The binder covers a patch of helices and loops on a DUF433 domain-containing protein from Nostocales. The helices present nonpolar side chains beside a glutamate, while the loops carry basic residues, threonines, prolines and tyrosines. The binder is an antibody Fv that meets this surface mainly through its heavy-chain loops CDR-H1, CDR-H2 and CDR-H3.

Target sequence: MTLKELEQQLLALSPGEKLQAIHLLAQSLGNHWQGIEKTPRVSGGEACIAKTRIPVWVLVEARRLGYSDADLLTSYPTITATDLANAWVYAEAHPDEIELAIERNEVA

Starting design: VH: EVQLVESGGGLVQPGRSLRLSCTASGFKFRHFGMDWVRQAPGKGLEWVAEIKPKYDGGHTEYAESVKGRFTISRDDSKSIVYLQMNSLRTEDTALYYCTRSQYYREDGYSWNIMAVWGKGTTVTVSS VL: DIQMTQSPSSVSASVGDRVTITCRASQSISDYLNWYQQKPGKAPKLLIVKASSLQSGVPSRFSGSGSGTDFTLTISSLQPEDFASYFCQQAYDSPWTFGGGTKVEME

Modelled complex:
Amino acid sequence: MTLKELEQQLLALSPGEKLQAIHLLAQSLGNHWQGIEKTPRVSGGEACIAKTRIPVWVLVEARRLGYSDADLLTSYPTITATDLANAWVYAEAHPDEIELAIERNEVA
Amino acid sequence: EVQLVESGGGLVQPGRSLRLSCTASGFKFRHFGMDWVRQAPGKGLEWVAEIKPKYDGGHTEYAESVKGRFTISRDDSKSIVYLQMNSLRTEDTALYYCTRSQYYREDGYSWNIMAVWGKGTTVTVSS
Amino acid sequence: DIQMTQSPSSVSASVGDRVTITCRASQSISDYLNWYQQKPGKAPKLLIVKASSLQSGVPSRFSGSGSGTDFTLTISSLQPEDFASYFCQQAYDSPWTFGGGTKVEME
């Protein structure tokens, strides 16, 4: 069964049911996020692109400042468009975690 | 536009001190590591020092030739990286480049990619 | 410290020639090797990361290969803008050492 086959049913959900479905799908992914790792002693164990020291929150902050995917690939020459897509999926699934990381790393 | 602008170079006598500055613009400074690389006249490139982003521990490393004499530091609020050079020697004479670097860790290793370079500032150490 | 031995130190070549530059590490550095181009009076420019990955905007006539201790940068058909110095840099372990450079000159 594809997402396209479910589209009509998902869009027909009430707003509350849509939020529940999003939560359920996020939980079903668990801690197995493609291309994202949490490694002790790497950026304090924050979620990073796999095999890098580039935290997802850093990429999210850059995006908020107006940097495009193309700009980010230029700034991080060892990552791919797939790596960015994985980071964006992770960030959408963990908005509170990412926001907390941005706030915790805000130092004047 | 991403820019790195070095300053503070000049002519100094051996044994004296000098502080180089590198002002960064066009990117979010706290996201990146910064390095100093030098090039003696007519010679190749020599890595001098690195400083990691604060979020990655803010750690510094130095080439053996400058360890104990040079100190790298950063001010994220001003987007500036510094190289304090003490006890200067004639062999420190070089064009000093500031670089924005990024590295990623793989199986316990760090690697350094110097993707953005300034134009450099000249330090001449001579009697 | 990982020593990087680069050869030749210079090469005279003509437009259209194939130019090969080699770099040897004193110990295995896997594929953690970068290549830089430096034109006279300019700062170095990153060409290749991780032995073989070309940076955005780098012409396809540039290629890199190698792993372990022996690495090669190849310019398949030299162009006028390619007359410059080229440096390898190991990115395996600090200190981040460079090769001695190769000057590619017109002759």

All structures and changes in binding described here are computed predictions, not measurements. Residues are numbered sequentially along each chain, not by an antibody scheme. Each variant is built on and compared with the reference, the best design so far, and its mutations carry forward only if it becomes the new reference.

## Variant 1: heavy-chain D56

The mutation is D to V at heavy-chain position 56, in CDR-H2, where the aspartate forms a salt bridge with target R53. This variant is predicted to bind much less strongly than the starting design. No reliable bound structure emerges, but valine cannot pair with arginine, so the missing negative charge is a likely cause.

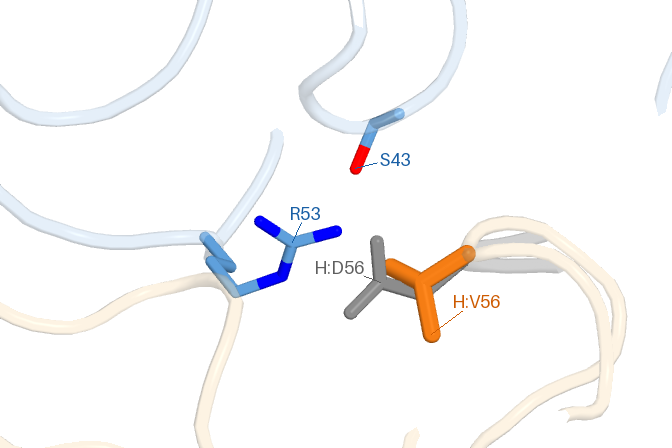
D to V at heavy-chain position 56, laid onto the reference pose, with the old side chain gray, the new one orange and target S43 and R53 blue. These views use one predicted model apiece and draw its polar contacts as dashes; the text follows the consensus of the predictions, so the two can differ.

## Variant 2: heavy-chain Y55 and light-chain V49

Y to L at heavy-chain position 55 comes with V to Y at light-chain position 49. The CDR-H2 tyrosine rests against target P55, W57 and V58, while the framework valine grazes target P77. The pair is predicted to be strongly affinity-lowering. The binder cannot be placed with confidence. Losing the heavy-chain ring may matter, but either mutation could be responsible.

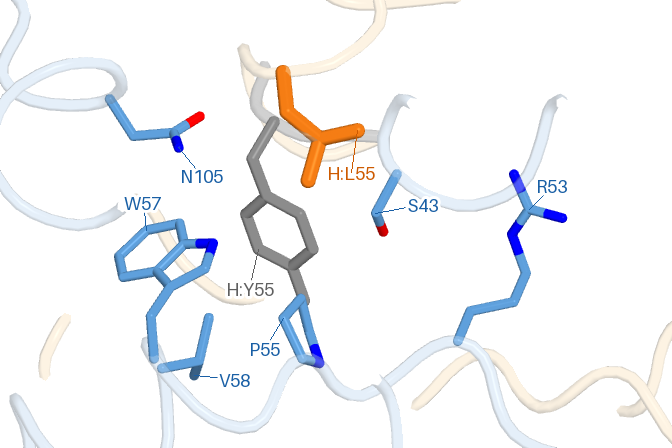
Y to L at heavy-chain position 55, laid onto the reference pose near target P55, W57 and V58.

## Variant 3: heavy-chain R105

R to Y at heavy-chain position 105 replaces a CDR-H3 arginine lying against target V42 and R53. Following this mutation, the binder is expected to bind more strongly, and it becomes the reference.

The tyrosine keeps those contacts, reaches target T39 and makes a backbone-to-backbone hydrogen bond with target K51. Neighbouring contacts shift too: heavy-chain S110 gains a hydrogen bond to target R53, while heavy-chain Q102 loses its bond to target T78. A neutral ring plausibly suits this basic loop better than another positive charge does.

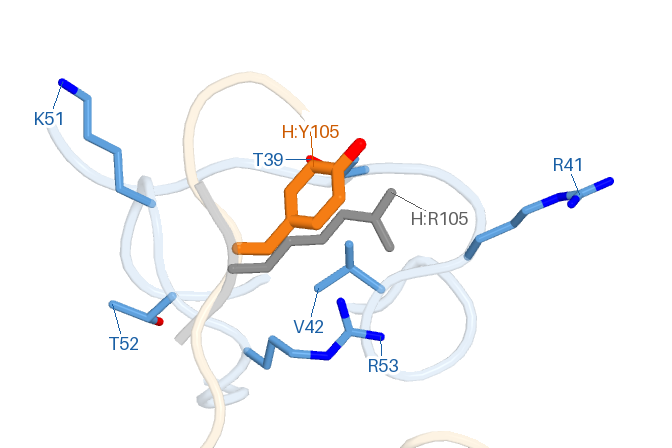
R to Y at heavy-chain position 105, with target T39, V42, K51 and R53.

## Variant 4: heavy-chain Q102

Q to Y at heavy-chain position 102 enlarges a CDR-H3 residue touching target I54 and Y76. This binder is predicted to bind more weakly than the reference. The tyrosine adds contact with target P77 and T78, including hydrogen bonds to T78, while heavy-chain I113 loses target P77. The ring may displace its neighbour, and new hydrogen bonds do not always repay the cost of shedding water.

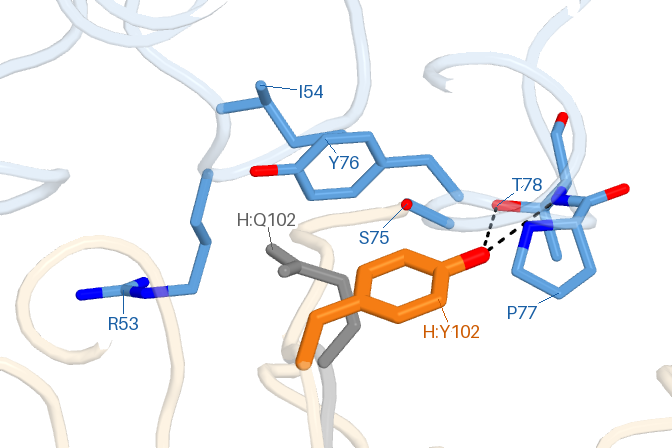
Q to Y at heavy-chain position 102, with target I54, Y76, P77 and T78.

## Variant 5: heavy-chain Y55 and Y105

The heavy chain takes Y to L at position 55 and Y to F at position 105. The first tyrosine contacts target S43, P55, W57 and V58, and the second target T39, V42, R53 and the K51 backbone. Predicted binding is greatly diminished, with no dependable pose. The leucine shared with variant 2 is a natural suspect, although the hydroxyl lost at position 105 may also contribute.

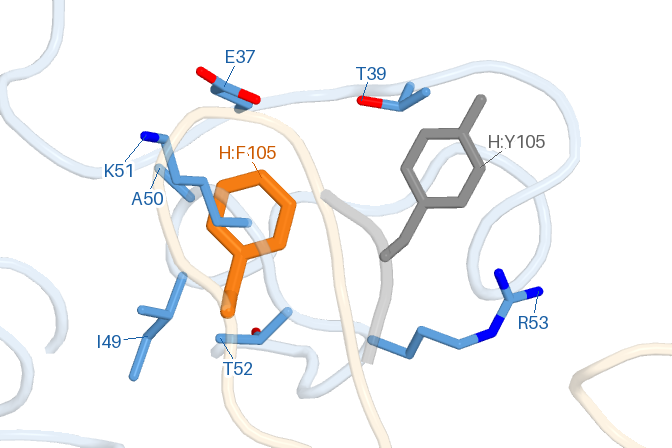
Y to F at heavy-chain position 105, laid onto the reference pose near target T39, K51 and R53.

## Variant 6: heavy-chain K54

K to F at heavy-chain position 54 replaces a CDR-H2 lysine that makes no consistent contact with the target. The binder bearing it is predicted to underperform the reference by a wide margin. Its placement is uncertain, and contacts do not explain the result. A hydrophobic ring here might disturb the loop that presents heavy-chain Y55 and D56.

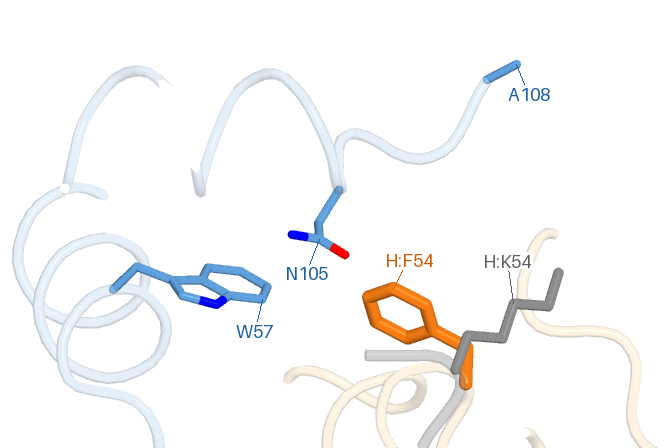
K to F at heavy-chain position 54, with target W57, N105 and A108.

## Variant 7: heavy-chain Y55

Y to S at heavy-chain position 55 changes only the tyrosine lying across target S43, P55, W57 and V58. This variant is expected to bind far less strongly, and it yields no trustworthy pose. Serine offers a hydroxyl but no ring, which suggests that this patch needs a broad aromatic surface. Both variants with leucine here fit that reading.

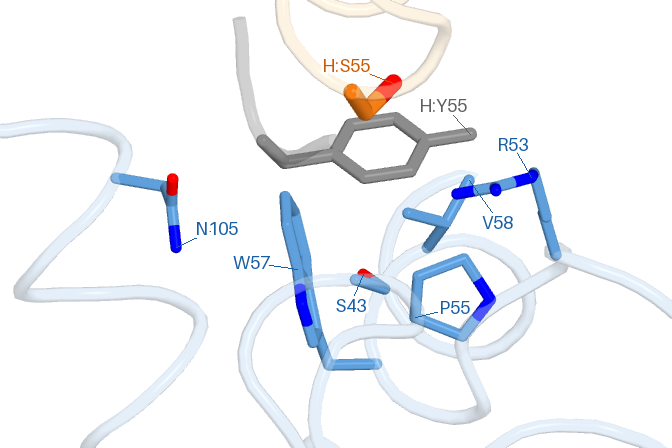
Y to S at heavy-chain position 55, with target S43, P55, W57 and V58.

## Variant 8: heavy-chain G26 and F32

Heavy-chain CDR-H1 receives G to L at position 26 and F to S at position 32. The glycine brushes target Y67, and the phenylalanine sits against target S75 and Y76. The combination is computed to be sharply affinity-lowering, and the bound arrangement is unresolved. Leucine may restrict a flexible backbone and serine gives up aromatic packing, but their effects cannot be separated.

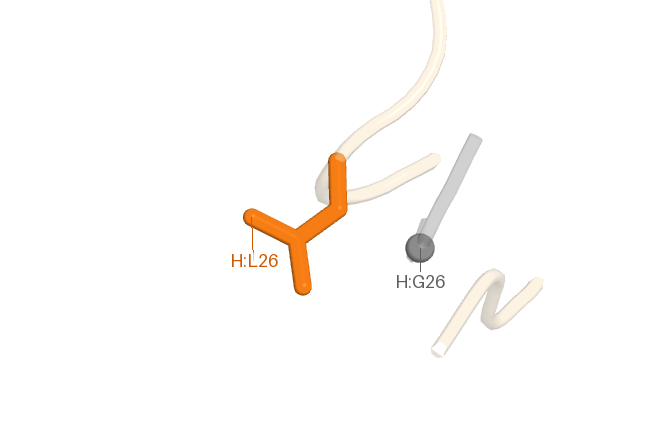
G to L at heavy-chain position 26, with no target residue close enough to draw.

## Variant 9: heavy-chain Y104

Y to F at heavy-chain position 104 alters a CDR-H3 residue that touches target T52 and T78 and hydrogen-bonds to the latter. Following this mutation, the binder is expected to bind much more weakly. Phenylalanine still touches target T78 but loses the hydrogen bond and the T52 contact, and heavy-chain Q102 leaves target I54. The hydroxyl probably helps seat this part of the loop.

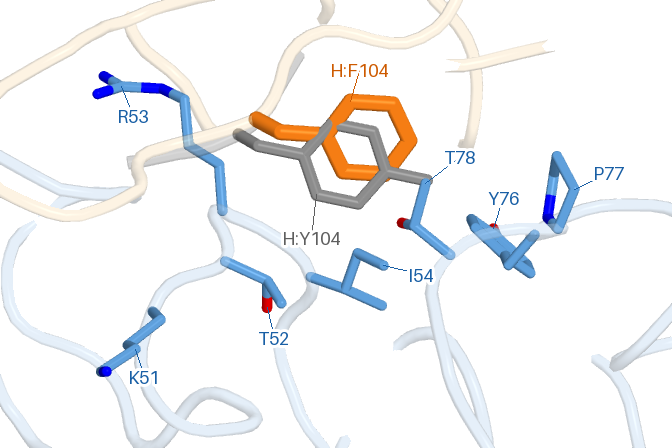
Y to F at heavy-chain position 104, with target T52, I54 and T78.

## Variant 10: heavy-chain E106

E to R at heavy-chain position 106 changes the CDR-H3 glutamate that forms a salt bridge with target K51. In the prediction, this binder binds far more weakly than the reference and finds no convincing pose. Reversing the charge likely turns attraction to the lysine into repulsion.

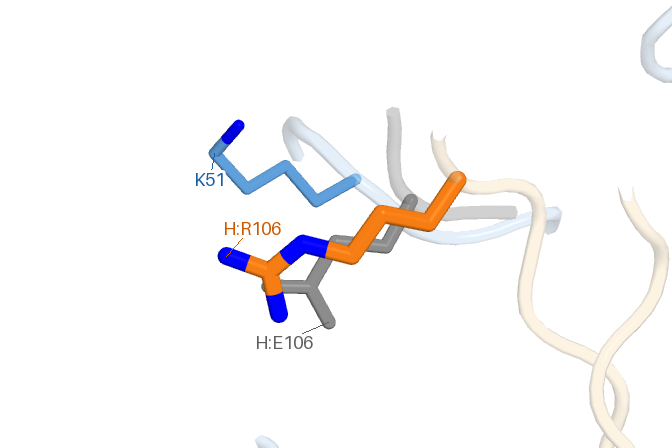
E to R at heavy-chain position 106, with target K51.

## Variant 11: heavy-chain K28

K to I at heavy-chain position 28 replaces a CDR-H1 lysine resting on target L65. Predicted binding is enhanced, and this variant becomes the reference. Isoleucine contacts target A62 and Y67 as well as L65, so a branched hydrocarbon seems to match this nonpolar patch. That apparently outweighs the contacts lost by heavy-chain R30 with target W57 and N105, and by heavy-chain Q102 with target I54.

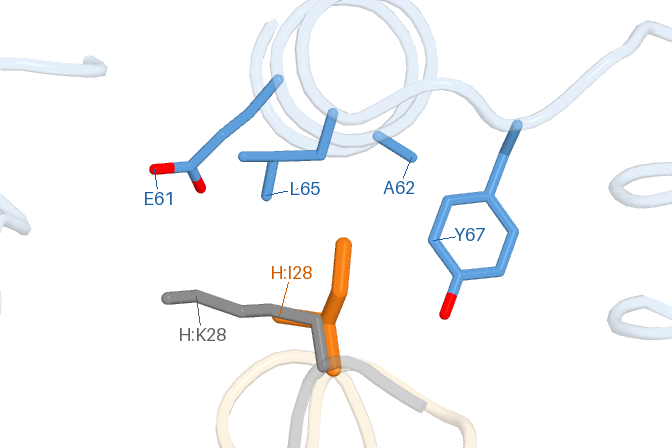
K to I at heavy-chain position 28, with target A62, L65 and Y67.

## Variant 12: heavy-chain G26 and I113

The heavy chain takes G to R at position 26 and I to M at position 113. The glycine backbone hydrogen-bonds to target Y67, while the CDR-H3 isoleucine skims target P77 and T78. The binder bearing both is predicted to underperform the reference.

Methionine meets target P77 and T78 more fully, but arginine only grazes Y67, without the hydrogen bond. Heavy-chain D56 also loses target S43. A preference for glycine at position 26 would fit variant 8 too, though neither variant isolates it.

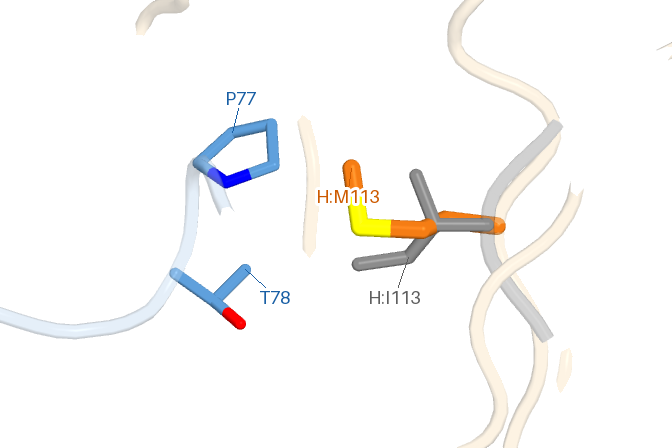
I to M at heavy-chain position 113, with target P77 and T78.

## Variant 13: heavy-chain F32 and K52

The heavy-chain mutations are F to Y at position 32 and K to L at position 52. The phenylalanine lies against target Y76, and the CDR-H2 lysine lightly contacts target R53. This variant is predicted to bind more strongly, so both mutations enter the reference.

Each new residue keeps its predecessor's contact. Elsewhere, heavy-chain Q102 regains target I54, while the losses include the backbone bond between heavy-chain Y105 and target K51. These shifts offer no clear explanation. Removing a positive charge near target R53 may help, but neither mutation can be credited alone.

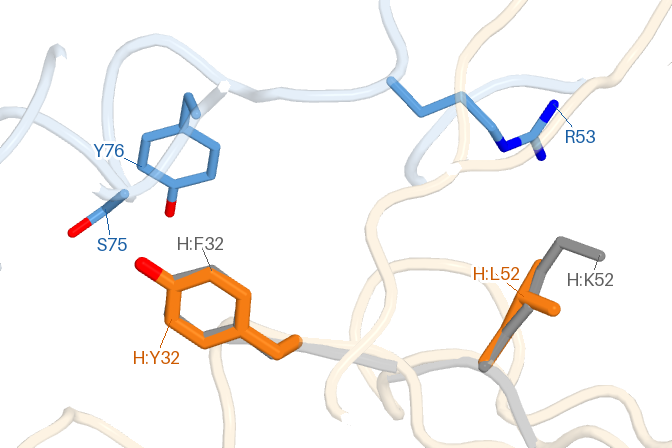
F to Y at heavy-chain position 32 and K to L at heavy-chain position 52, with target R53, S75 and Y76.

## Variant 14: heavy-chain R100

R to S at heavy-chain position 100 shortens a CDR-H3 residue that only just reaches target S75. The mutation is predicted to be strongly affinity-lowering. Serine makes no lasting target contact, and heavy-chain Q102 trades target I54 for a hydrogen bond to the target S75 backbone. The arginine may therefore matter mainly by supporting the shape of the loop.

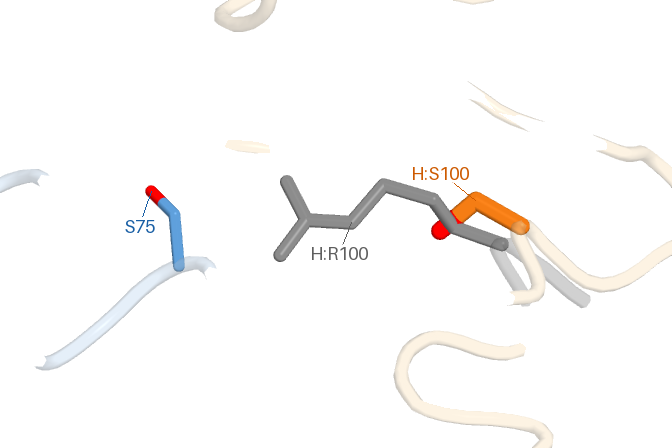
R to S at heavy-chain position 100, with target S75.

## Variant 15: heavy-chain I28

I to L at heavy-chain position 28 exchanges the residue touching target A62, L65 and Y67 for its isomer. Following this mutation, the binder is expected to bind much more weakly. Leucine touches the same residues, and some contacts elsewhere even return, so contacts do not account for the drop. Isoleucine branches closer to the backbone, which may give a better local fit.

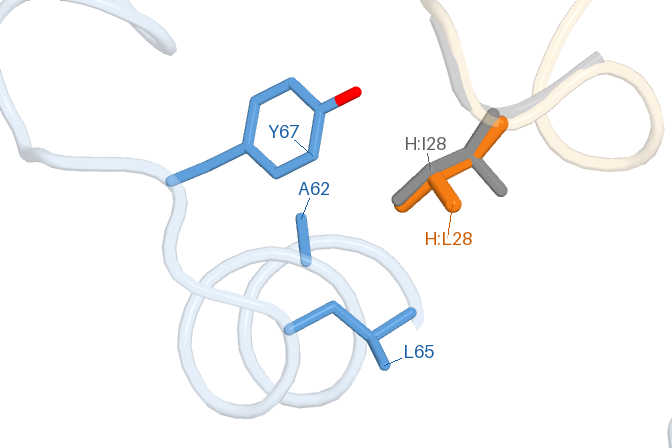
I to L at heavy-chain position 28, with target A62, L65 and Y67.

## Variant 16: heavy-chain H31

H to F at heavy-chain position 31 replaces a CDR-H1 histidine that nestles against target V58, E61 and A62 and hydrogen-bonds to E61. As computed, this binder binds far more weakly than the reference. Phenylalanine keeps the packing and adds target W57, but cannot make the hydrogen bond. Covering a carboxylate while removing its polar partner is probably costly.

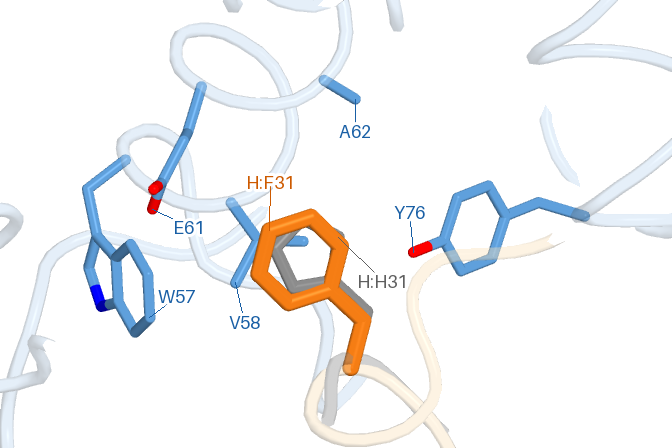
H to F at heavy-chain position 31, with target W57, V58, E61 and A62.

## The best design and what the target favours

Variant 13 is the best overall and is predicted to bind far more strongly than the start. Its mutations are all in the heavy chain: K to I at position 28, F to Y at position 32, K to L at position 52 and R to Y at position 105.

Final design: VH: EVQLVESGGGLVQPGRSLRLSCTASGFIFRHYGMDWVRQAPGKGLEWVAEILPKYDGGHTEYAESVKGRFTISRDDSKSIVYLQMNSLRTEDTALYYCTRSQYYYEDGYSWNIMAVWGKGTTVTVSS VL: DIQMTQSPSSVSASVGDRVTITCRASQSISDYLNWYQQKPGKAPKLLIVKASSLQSGVPSRFSGSGSGTDFTLTISSLQPEDFASYFCQQAYDSPWTFGGGTKVEME

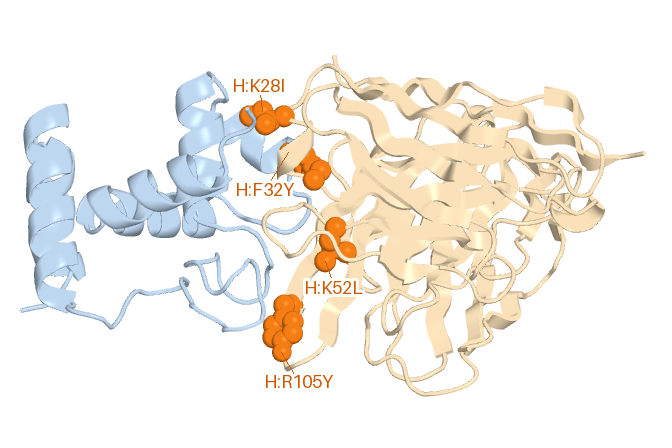
The whole final complex, with the target pale blue, the binder pale orange and the side chains that differ from the start as orange spheres.

Around the target's basic loop, the predictions favour acidic partners and neutral neighbours. Heavy-chain D56 pairs with target R53 and heavy-chain E106 with target K51, while heavy-chain Y105 lays an uncharged ring against target T39, V42 and R53.

Across the helical face, they favour isoleucine at heavy-chain position 28 for target A62, L65 and Y67, and tyrosine at heavy-chain position 55 for target P55, W57 and V58. Target E61 takes polar partners, heavy-chain R30 and H31. Around target Y76 and T78, the preferred heavy-chain residues are an aromatic at position 32, glutamine at 102 and tyrosine, with its hydroxyl, at 104.

The predictions argue against removing the acidic partners, placing positive charge beside the basic loop, or swapping hydrogen-bonding rings for phenylalanine. They also favour keeping heavy-chain K54, R100 and, less certainly, G26, even though these make little or no direct contact with the target.